# Designing a minibinder for a limonene-1,2-epoxide hydrolase domain protein

The target is a limonene-1,2-epoxide hydrolase domain-containing protein from Actinomycetes.

Target sequence: MSHITIVENFFKRWSVSYDELTASFTDTFTAETPWLAAPVVPETHGPAEAIALLEQFRAGYNLATIQVHIKRIGQTGDVVWTERVDDVKDADGNLVVSIPVAGVLTLNDDGKITSYRDYCDLQELQAKAAA

Starting binder: SRAEKVEKILDKAEKLAENLPEEDRKLAEEAFKELRELYKRMVEKTGGKLSKEELLREFKEKVEEFMKEKGVDSSFPHFKAQIKHFFFTLNVFV

Modelled complex:
Amino acid sequence: MSHITIVENFFKRWSVSYDELTASFTDTFTAETPWLAAPVVPETHGPAEAIALLEQFRAGYNLATIQVHIKRIGQTGDVVWTERVDDVKDADGNLVVSIPVAGVLTLNDDGKITSYRDYCDLQELQAKAAA
Amino acid sequence: SRAEKVEKILDKAEKLAENLPEEDRKLAEEAFKELRELYKRMVEKTGGKLSKEELLREFKEKVEEFMKEKGVDSSFPHFKAQIKHFFFTLNVFV
């Protein structure tokens, strides 16, 4: 299975099942989402922290799903590059926020994600949330 | 108003902290108590005219100091996650 297909499948499933989310990462997985918390807590270490973050979003927004719309996807070596819109939806189906994201994922030879870094234009995000 | 939004977000954060594992919960409750005290001083000092940039800077600095003082690391994943969620909420909705 290609790295591109693996990443496409990951984004279809990552908000559905914590067990499936955990299975996609290595135990030493790291994520960097510096835009999410400014430089206060820029990194996520291990699947447990990633699940804790998703749990916080679910509790805070009555979240049912994060629906990912991949606009562009490509691969350079072990790295998969994505341009996405991540729609955060509550349990009633209402859009909480639509997040424009460019993200980079590195996979190992077993097809597991070893690292993940997201980029977001906060000015665009804030303007959309204010509308 | 911005002040009302911040108050609601702090109320929500304190509520969410109740559901964390005990050690993360203790950290979160103390951190958000300190942030609320800082927030009240900022509102008094500015006469209720909070700059978003100043608010985020002051809250960020306070949380950074708190995390350093308490030695927060990978042992507290739920606390770290709540901090991320809190700042996301401030950045997007305030």

All structures and binding outcomes here are computed predictions, not measurements.

Round 1. The starting binder, our first reference, receives L16->M, E64->R and V92->T. L16 in helix 1 touches target A59 and G60, E64 in helix 3 meets target V40, and V92 in helix 4 meets target L125. The result is a predicted loss. M16 trades target A59 for Q56, R64 finds no lasting partner, and T92 only grazes the target, so looser packing may be responsible.

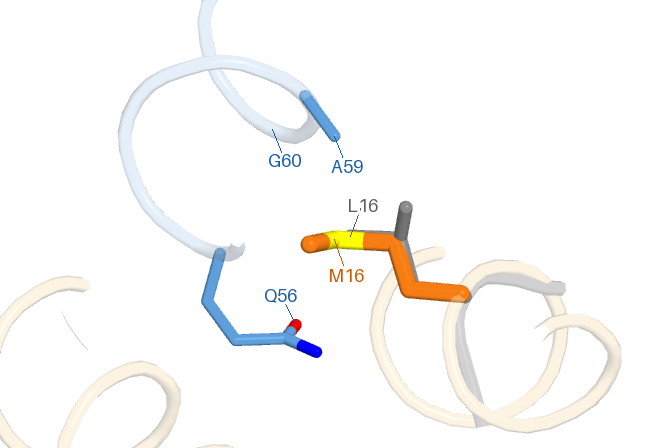
L16->M beside target Q56, A59 and G60, with the old side chain gray, the new one orange and target residues blue. Only one of the repeated predictions is pictured each time, with dashes for its possible hydrogen bonds; the text follows the consensus of the predictions, so the two can differ.

Round 2. K84->V replaces a helix 4 lysine that lies against target L36, V41 and L53 and hydrogen-bonds to the E43 backbone. It comes out ahead in the prediction and becomes the reference. Valine contacts target L36, A37, P42 and L53, a nonpolar patch that probably suits it better than a charged residue.

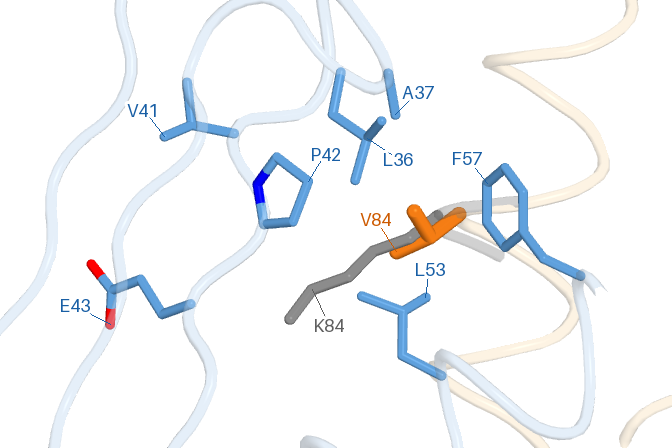
K84->V among target L36, A37, V41, P42 and L53.

Round 3. A81->Q, V84->A and H85->M alter helix 4. A81 touches target A52, L53 and Q56, V84 occupies the nonpolar patch, and H85 meets target Q56, F57, G60 and Y61. Together the substitutions are predicted to be very damaging. The binder shifts, with Q81 bonding to target T44, A84 losing L53, and M85 losing Q56 and G60. Redistributing bulk along the helix may spoil its fit.

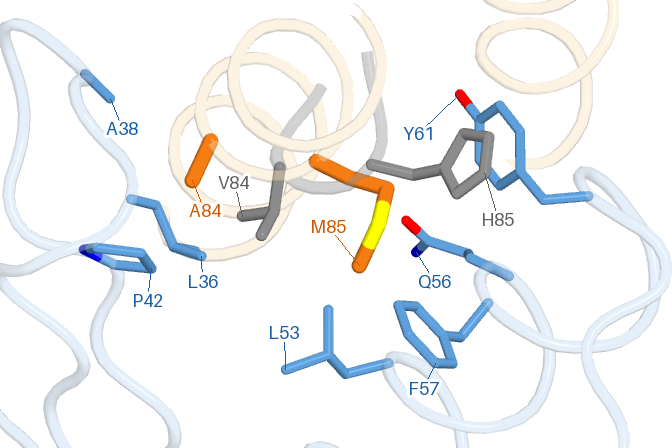
V84->A and H85->M near target L36, L53, F57 and Y61.

Round 4. H78->N changes a helix 4 residue resting on target A52. The variant falls behind in the prediction. Asparagine hardly reaches A52, suggesting that the histidine ring supplies useful contact surface.

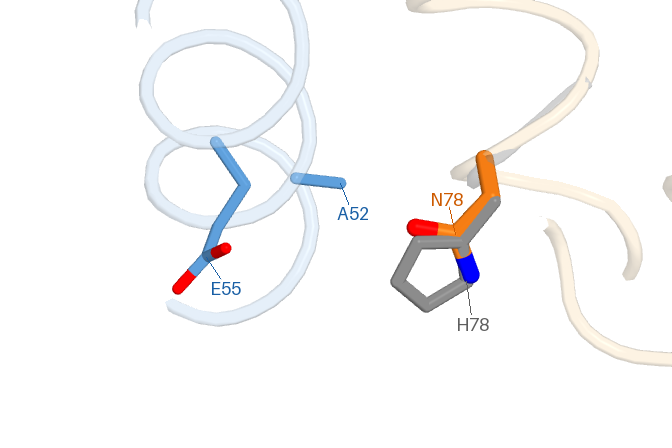
H78->N beside target A52 and E55.

Round 5. N91->L replaces a helix 4 asparagine hydrogen-bonded to the target's A38 backbone. It is predicted to be tolerated, and the reference stays. Leucine gives up that bond, meets target L122 and keeps its own backbone bond to Q126, apparently an even trade.

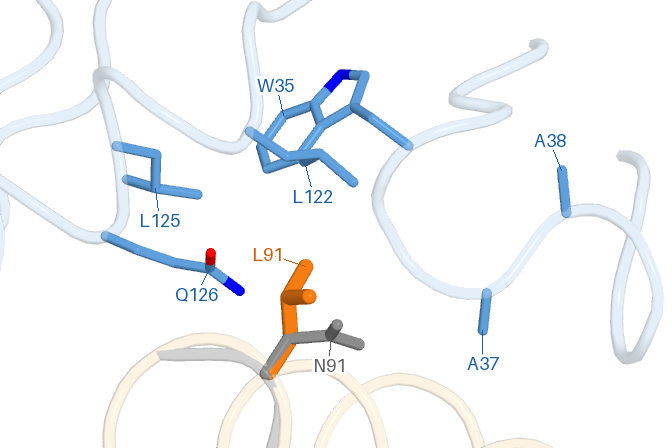
N91->L near target A38, L122 and Q126.

Round 6. K52->S, V84->L and N91->E come together. K52 in helix 3 skims target Q126, V84 sits in the nonpolar patch, and N91 bonds to target A38 and Q126. The set is predicted to destabilize the complex. L84 touches target V41 and L53 but leaves L36, A37 and P42, while E91 loses the A38 bond. Leucine's shape may fit poorly, though its effect is not isolated.

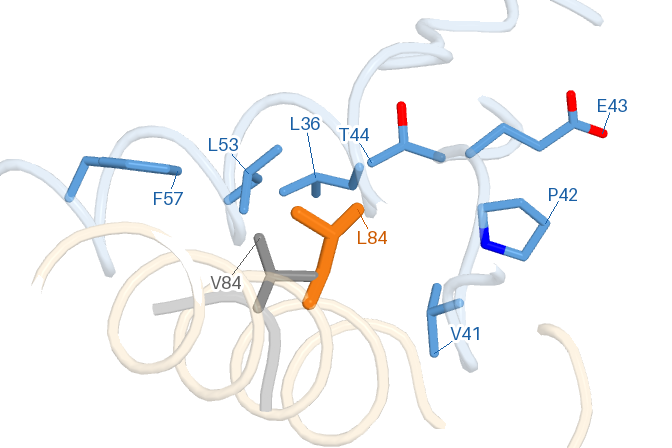
V84->L among target L36, V41, P42 and L53.

Round 7. The substitutions are K12->R, Q82->R and F88->L. K12 in helix 1 bonds to the target's G60 backbone. On helix 4, Q82 touches target Q56, and F88 nestles among target W35, L36, F57, Y61, V97 and I99. A large predicted loss follows. Both arginines form hydrogen bonds, but L88 no longer reaches target V97 or I99, making an underfilled hydrophobic pocket a plausible cause.

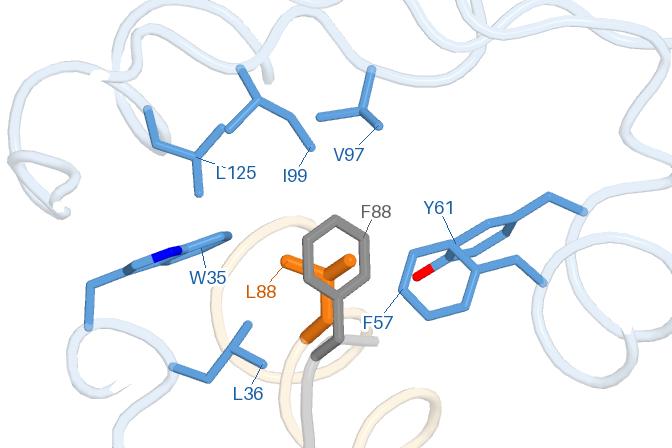
F88->L among target W35, F57, Y61, V97 and I99.

Round 8. T89->A removes a helix 4 hydroxyl that hydrogen-bonds to target Y61. The design comes out far behind in the prediction. Alanine cannot make that bond and scarcely meets the tyrosine. Binder H85 now bonds to Y61 without rescuing the design, so a polar partner at position 89 itself seems important.

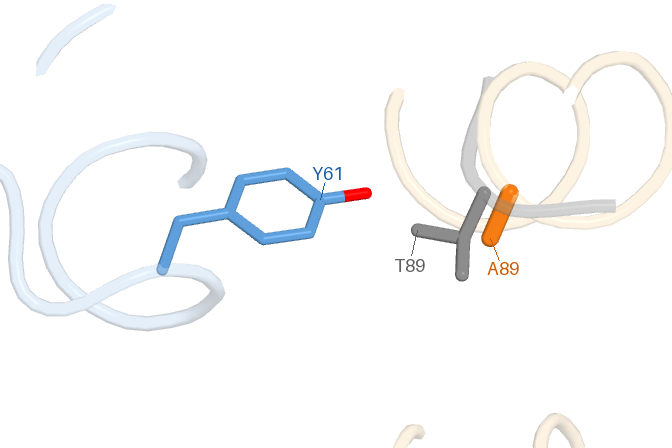
T89->A beside target Y61.

Round 9. K80->R and H85->F both fall on helix 4, where K80 forms a salt bridge with target E49 and H85 lies against target Q56, F57, G60 and Y61. The pair is predicted to stabilize the complex and joins V84 in the reference. R80 keeps the bridge and adds a bond to the target's E43 backbone. F85 keeps the same neighbors, whose aromatic members may prefer a less polar ring. Binder K60 also gains bonds to the target backbone at L36 and A38. Either substitution could account for the gain.

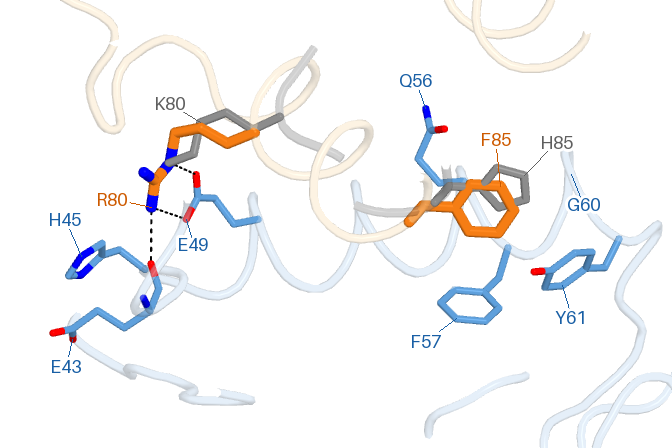
K80->R and H85->F with target E43, E49, F57 and Y61.

Round 10. H78->F, N91->E and F93->N change helix 4 residues touching target A52, L122 and Y61, respectively. The predicted loss is large. F78 retains its contact, but E91 leaves L122 and N93 only brushes Y61. Binder F88 also slips away from target V97 and I99, so weaker packing around the helix's end is a likely contributor.

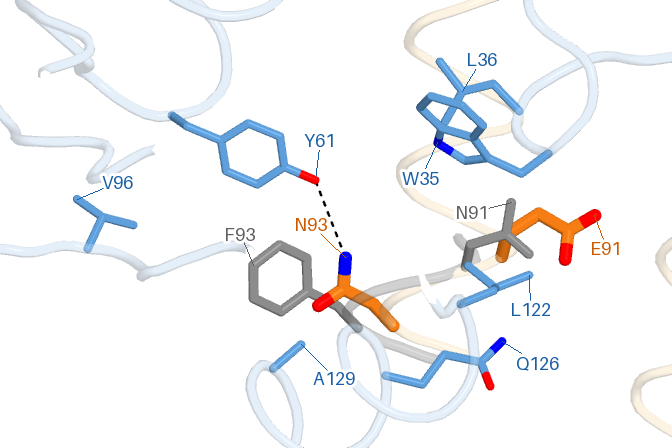
N91->E and F93->N near target Y61, L122, Q126 and A129.

Round 11. F85->N and F93->Y alter two rings that contact target Y61, with F85 also covering Q56, F57 and G60. The combination is predicted to destabilize the complex severely. Y93 still meets Y61, whereas N85 retains only Q56. That points toward the missing ring at position 85, without excluding a cost from the tyrosine.

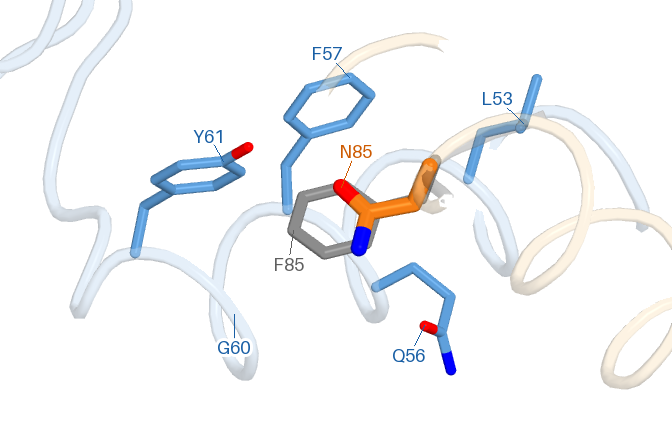
F85->N near target Q56, F57, G60 and Y61.

Round 12. Next are A81->W, F88->V and T89->V. A81 sits against target A52 and L53, F88 fills the hydrophobic pocket, and T89 bonds to target Y61. The variant lands far behind in the prediction. Its placement is too uncertain for contacts to explain why, though crowding at 81, a cavity at 88 and the lost hydroxyl at 89 are all chemically plausible.

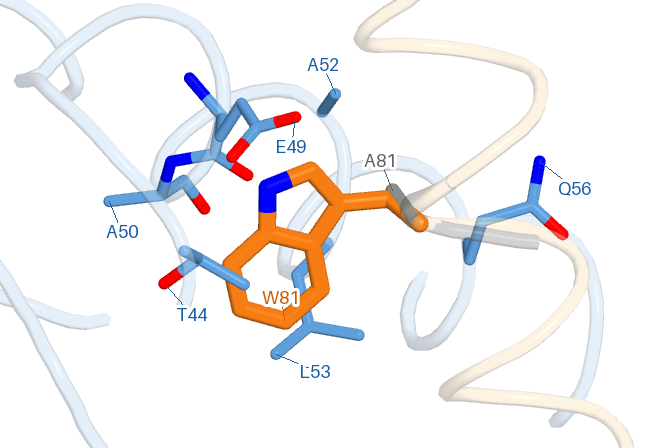
A81->W laid onto the reference's pose, near target E49, A52, L53 and Q56.

Round 13. E64->L and N91->M replace a glutamate at the fringe of target P39 and V40 and an asparagine against target L122. The prediction is essentially unchanged, and neither is kept. L64 settles on V40, and M91 adds target W35 and L36. Extra nonpolar contact at these positions seems to offer little.

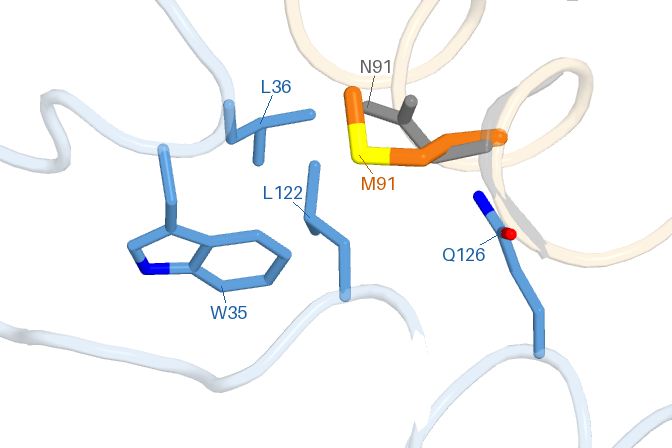
N91->M with target W35, L36 and L122.

Round 14. K60->Q, S74->D and R80->M change three polar residues. K60 in helix 3 bonds to the target's L36 and A38 backbone, loop residue S74 skims target H45 and E49, and R80 engages target E43 and E49. The set is predicted to be highly damaging. Q60 bonds to the target's P39 backbone instead, D74 stays peripheral, and M80 loses both bridge and bond. Removing positive charge while adding an acid near E49 is probably unfavorable.

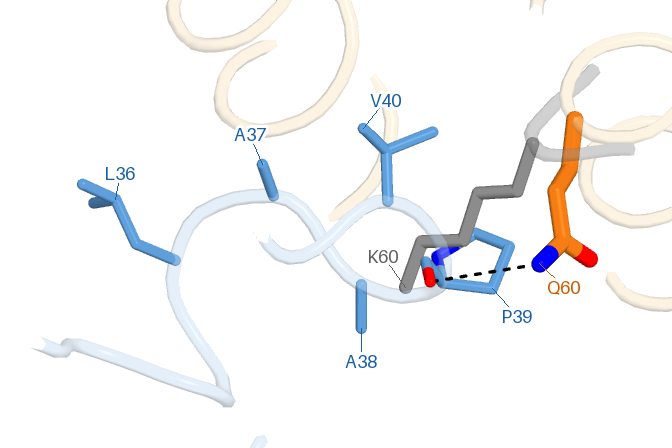
K60->Q beside target L36, A38, P39 and V40.

Round 15. R80->W, Q82->S and V92->W span helix 4. R80 holds target E43 and E49, Q82 meets Q56, and V92 touches V97 and L125. A steep predicted loss results. Both tryptophans find broad contact, but the salt bridge and E43 bond vanish, S82 hardly reaches Q56, and binder K60 loses its bonds to the target backbone. Added bulk apparently cannot replace those interactions.

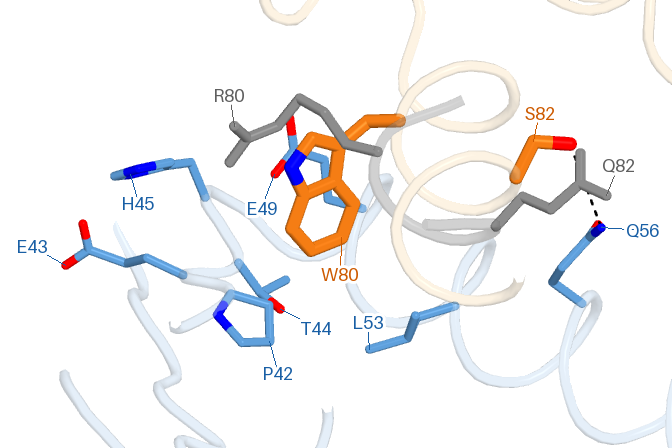
R80->W and Q82->S near target E43, T44, E49, L53 and Q56.

Round 16. E64->L is tried alone, at a position only lightly touching target P39 and V40. It is predicted to be neutral, so the reference stands. Leucine rests on V40, but this edge contact appears to matter little.

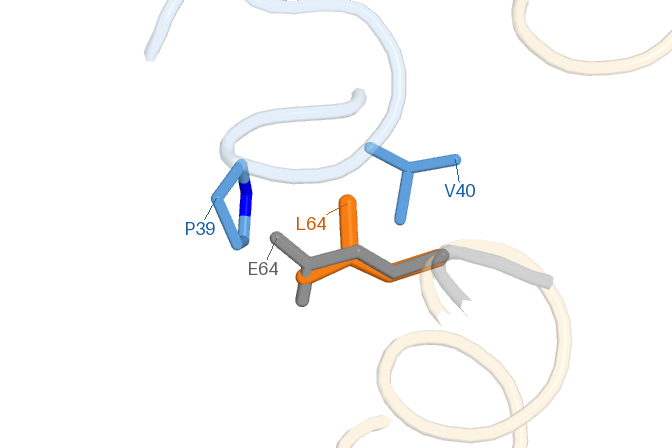
E64->L beside target P39 and V40.

Round 17. K60->D and F93->Q replace the lysine bonded to the target's L36 and A38 backbone and the ring against target Y61. The pair comes out far behind in the prediction. D60 keeps only its contact with target V40, Q93 nearly loses Y61, and binder R80 lets go of target E43. Aspartate cannot donate hydrogen bonds to backbone carbonyls, which may explain part of the loss.

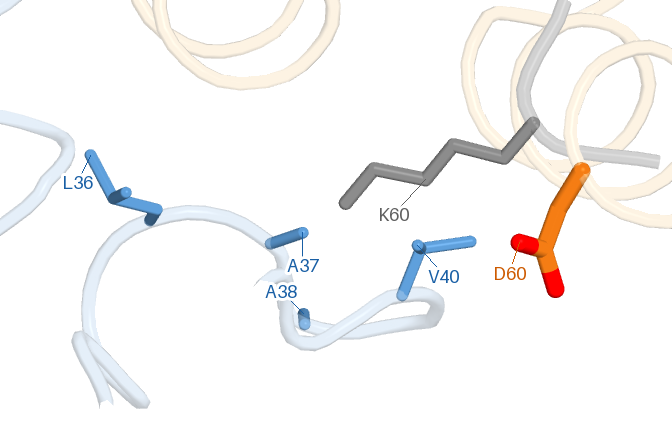
K60->D beside target L36, A38 and V40.

Round 18. E64->L, V84->M and T89->N are combined. E64 skims target P39 and V40, V84 touches target L36, V41 and L53, and T89 bonds to target Y61. The set is predicted to be advantageous and becomes the reference. M84 keeps valine's partners and reaches target T44, N89 preserves the Y61 bond, and L64 stays marginal. Binder K60 loses its bond to target L36. Flexible methionine may fill the patch better, but although E64->L was neutral alone, the other two substitutions cannot be separated.

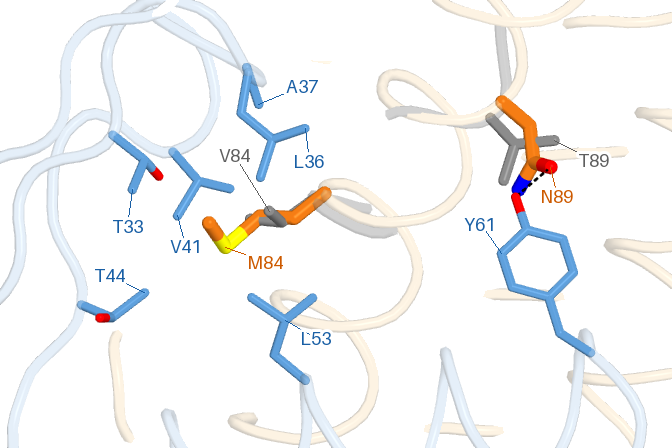
V84->M and T89->N with target L36, V41, T44, L53 and Y61.

The round 18 design is the best overall, far ahead of the start in the prediction and with a confidently modelled interface. It carries E64->L, K80->R, K84->M (by way of valine), H85->F and T89->N.

Final binder: SRAEKVEKILDKAEKLAENLPEEDRKLAEEAFKELRELYKRMVEKTGGKLSKEELLREFKEKVLEFMKEKGVDSSFPHFRAQIMFFFFNLNVFV

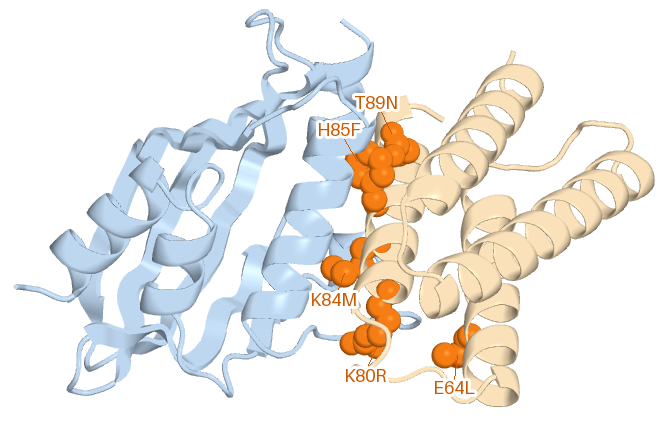
The final complex, with the target pale blue, the binder pale orange and side chains that differ from the start as orange spheres.

For this target, the predictions favor an interface carried by binder helix 4 with a hydrophobic center. That means valine or methionine at 84 against target L36 and L53, phenylalanine at 85 beside target F57 and Y61, and phenylalanine at 88 reaching target V97 and I99. Around that center, the favored designs keep histidine at 78, a small residue at 81, valine at 92 and an aromatic ring at 93.

They also favor well-placed polar groups on the binder: threonine or asparagine at 89 for target Y61, arginine at 80 for target E49 and E43, and lysine at 60 for the target backbone around A38. Positions 64 and 91 accept nonpolar side chains with little predicted effect.

The changes to avoid are shrinking the central rings, removing the positive charges at 60 and 80, and dropping the hydrogen bond at 89. Single substitutions support the preferences at 78, 84 and 89, while the rest are inferred from combined changes, in which extra contact elsewhere repeatedly fails to make up for losing a well-matched side chain.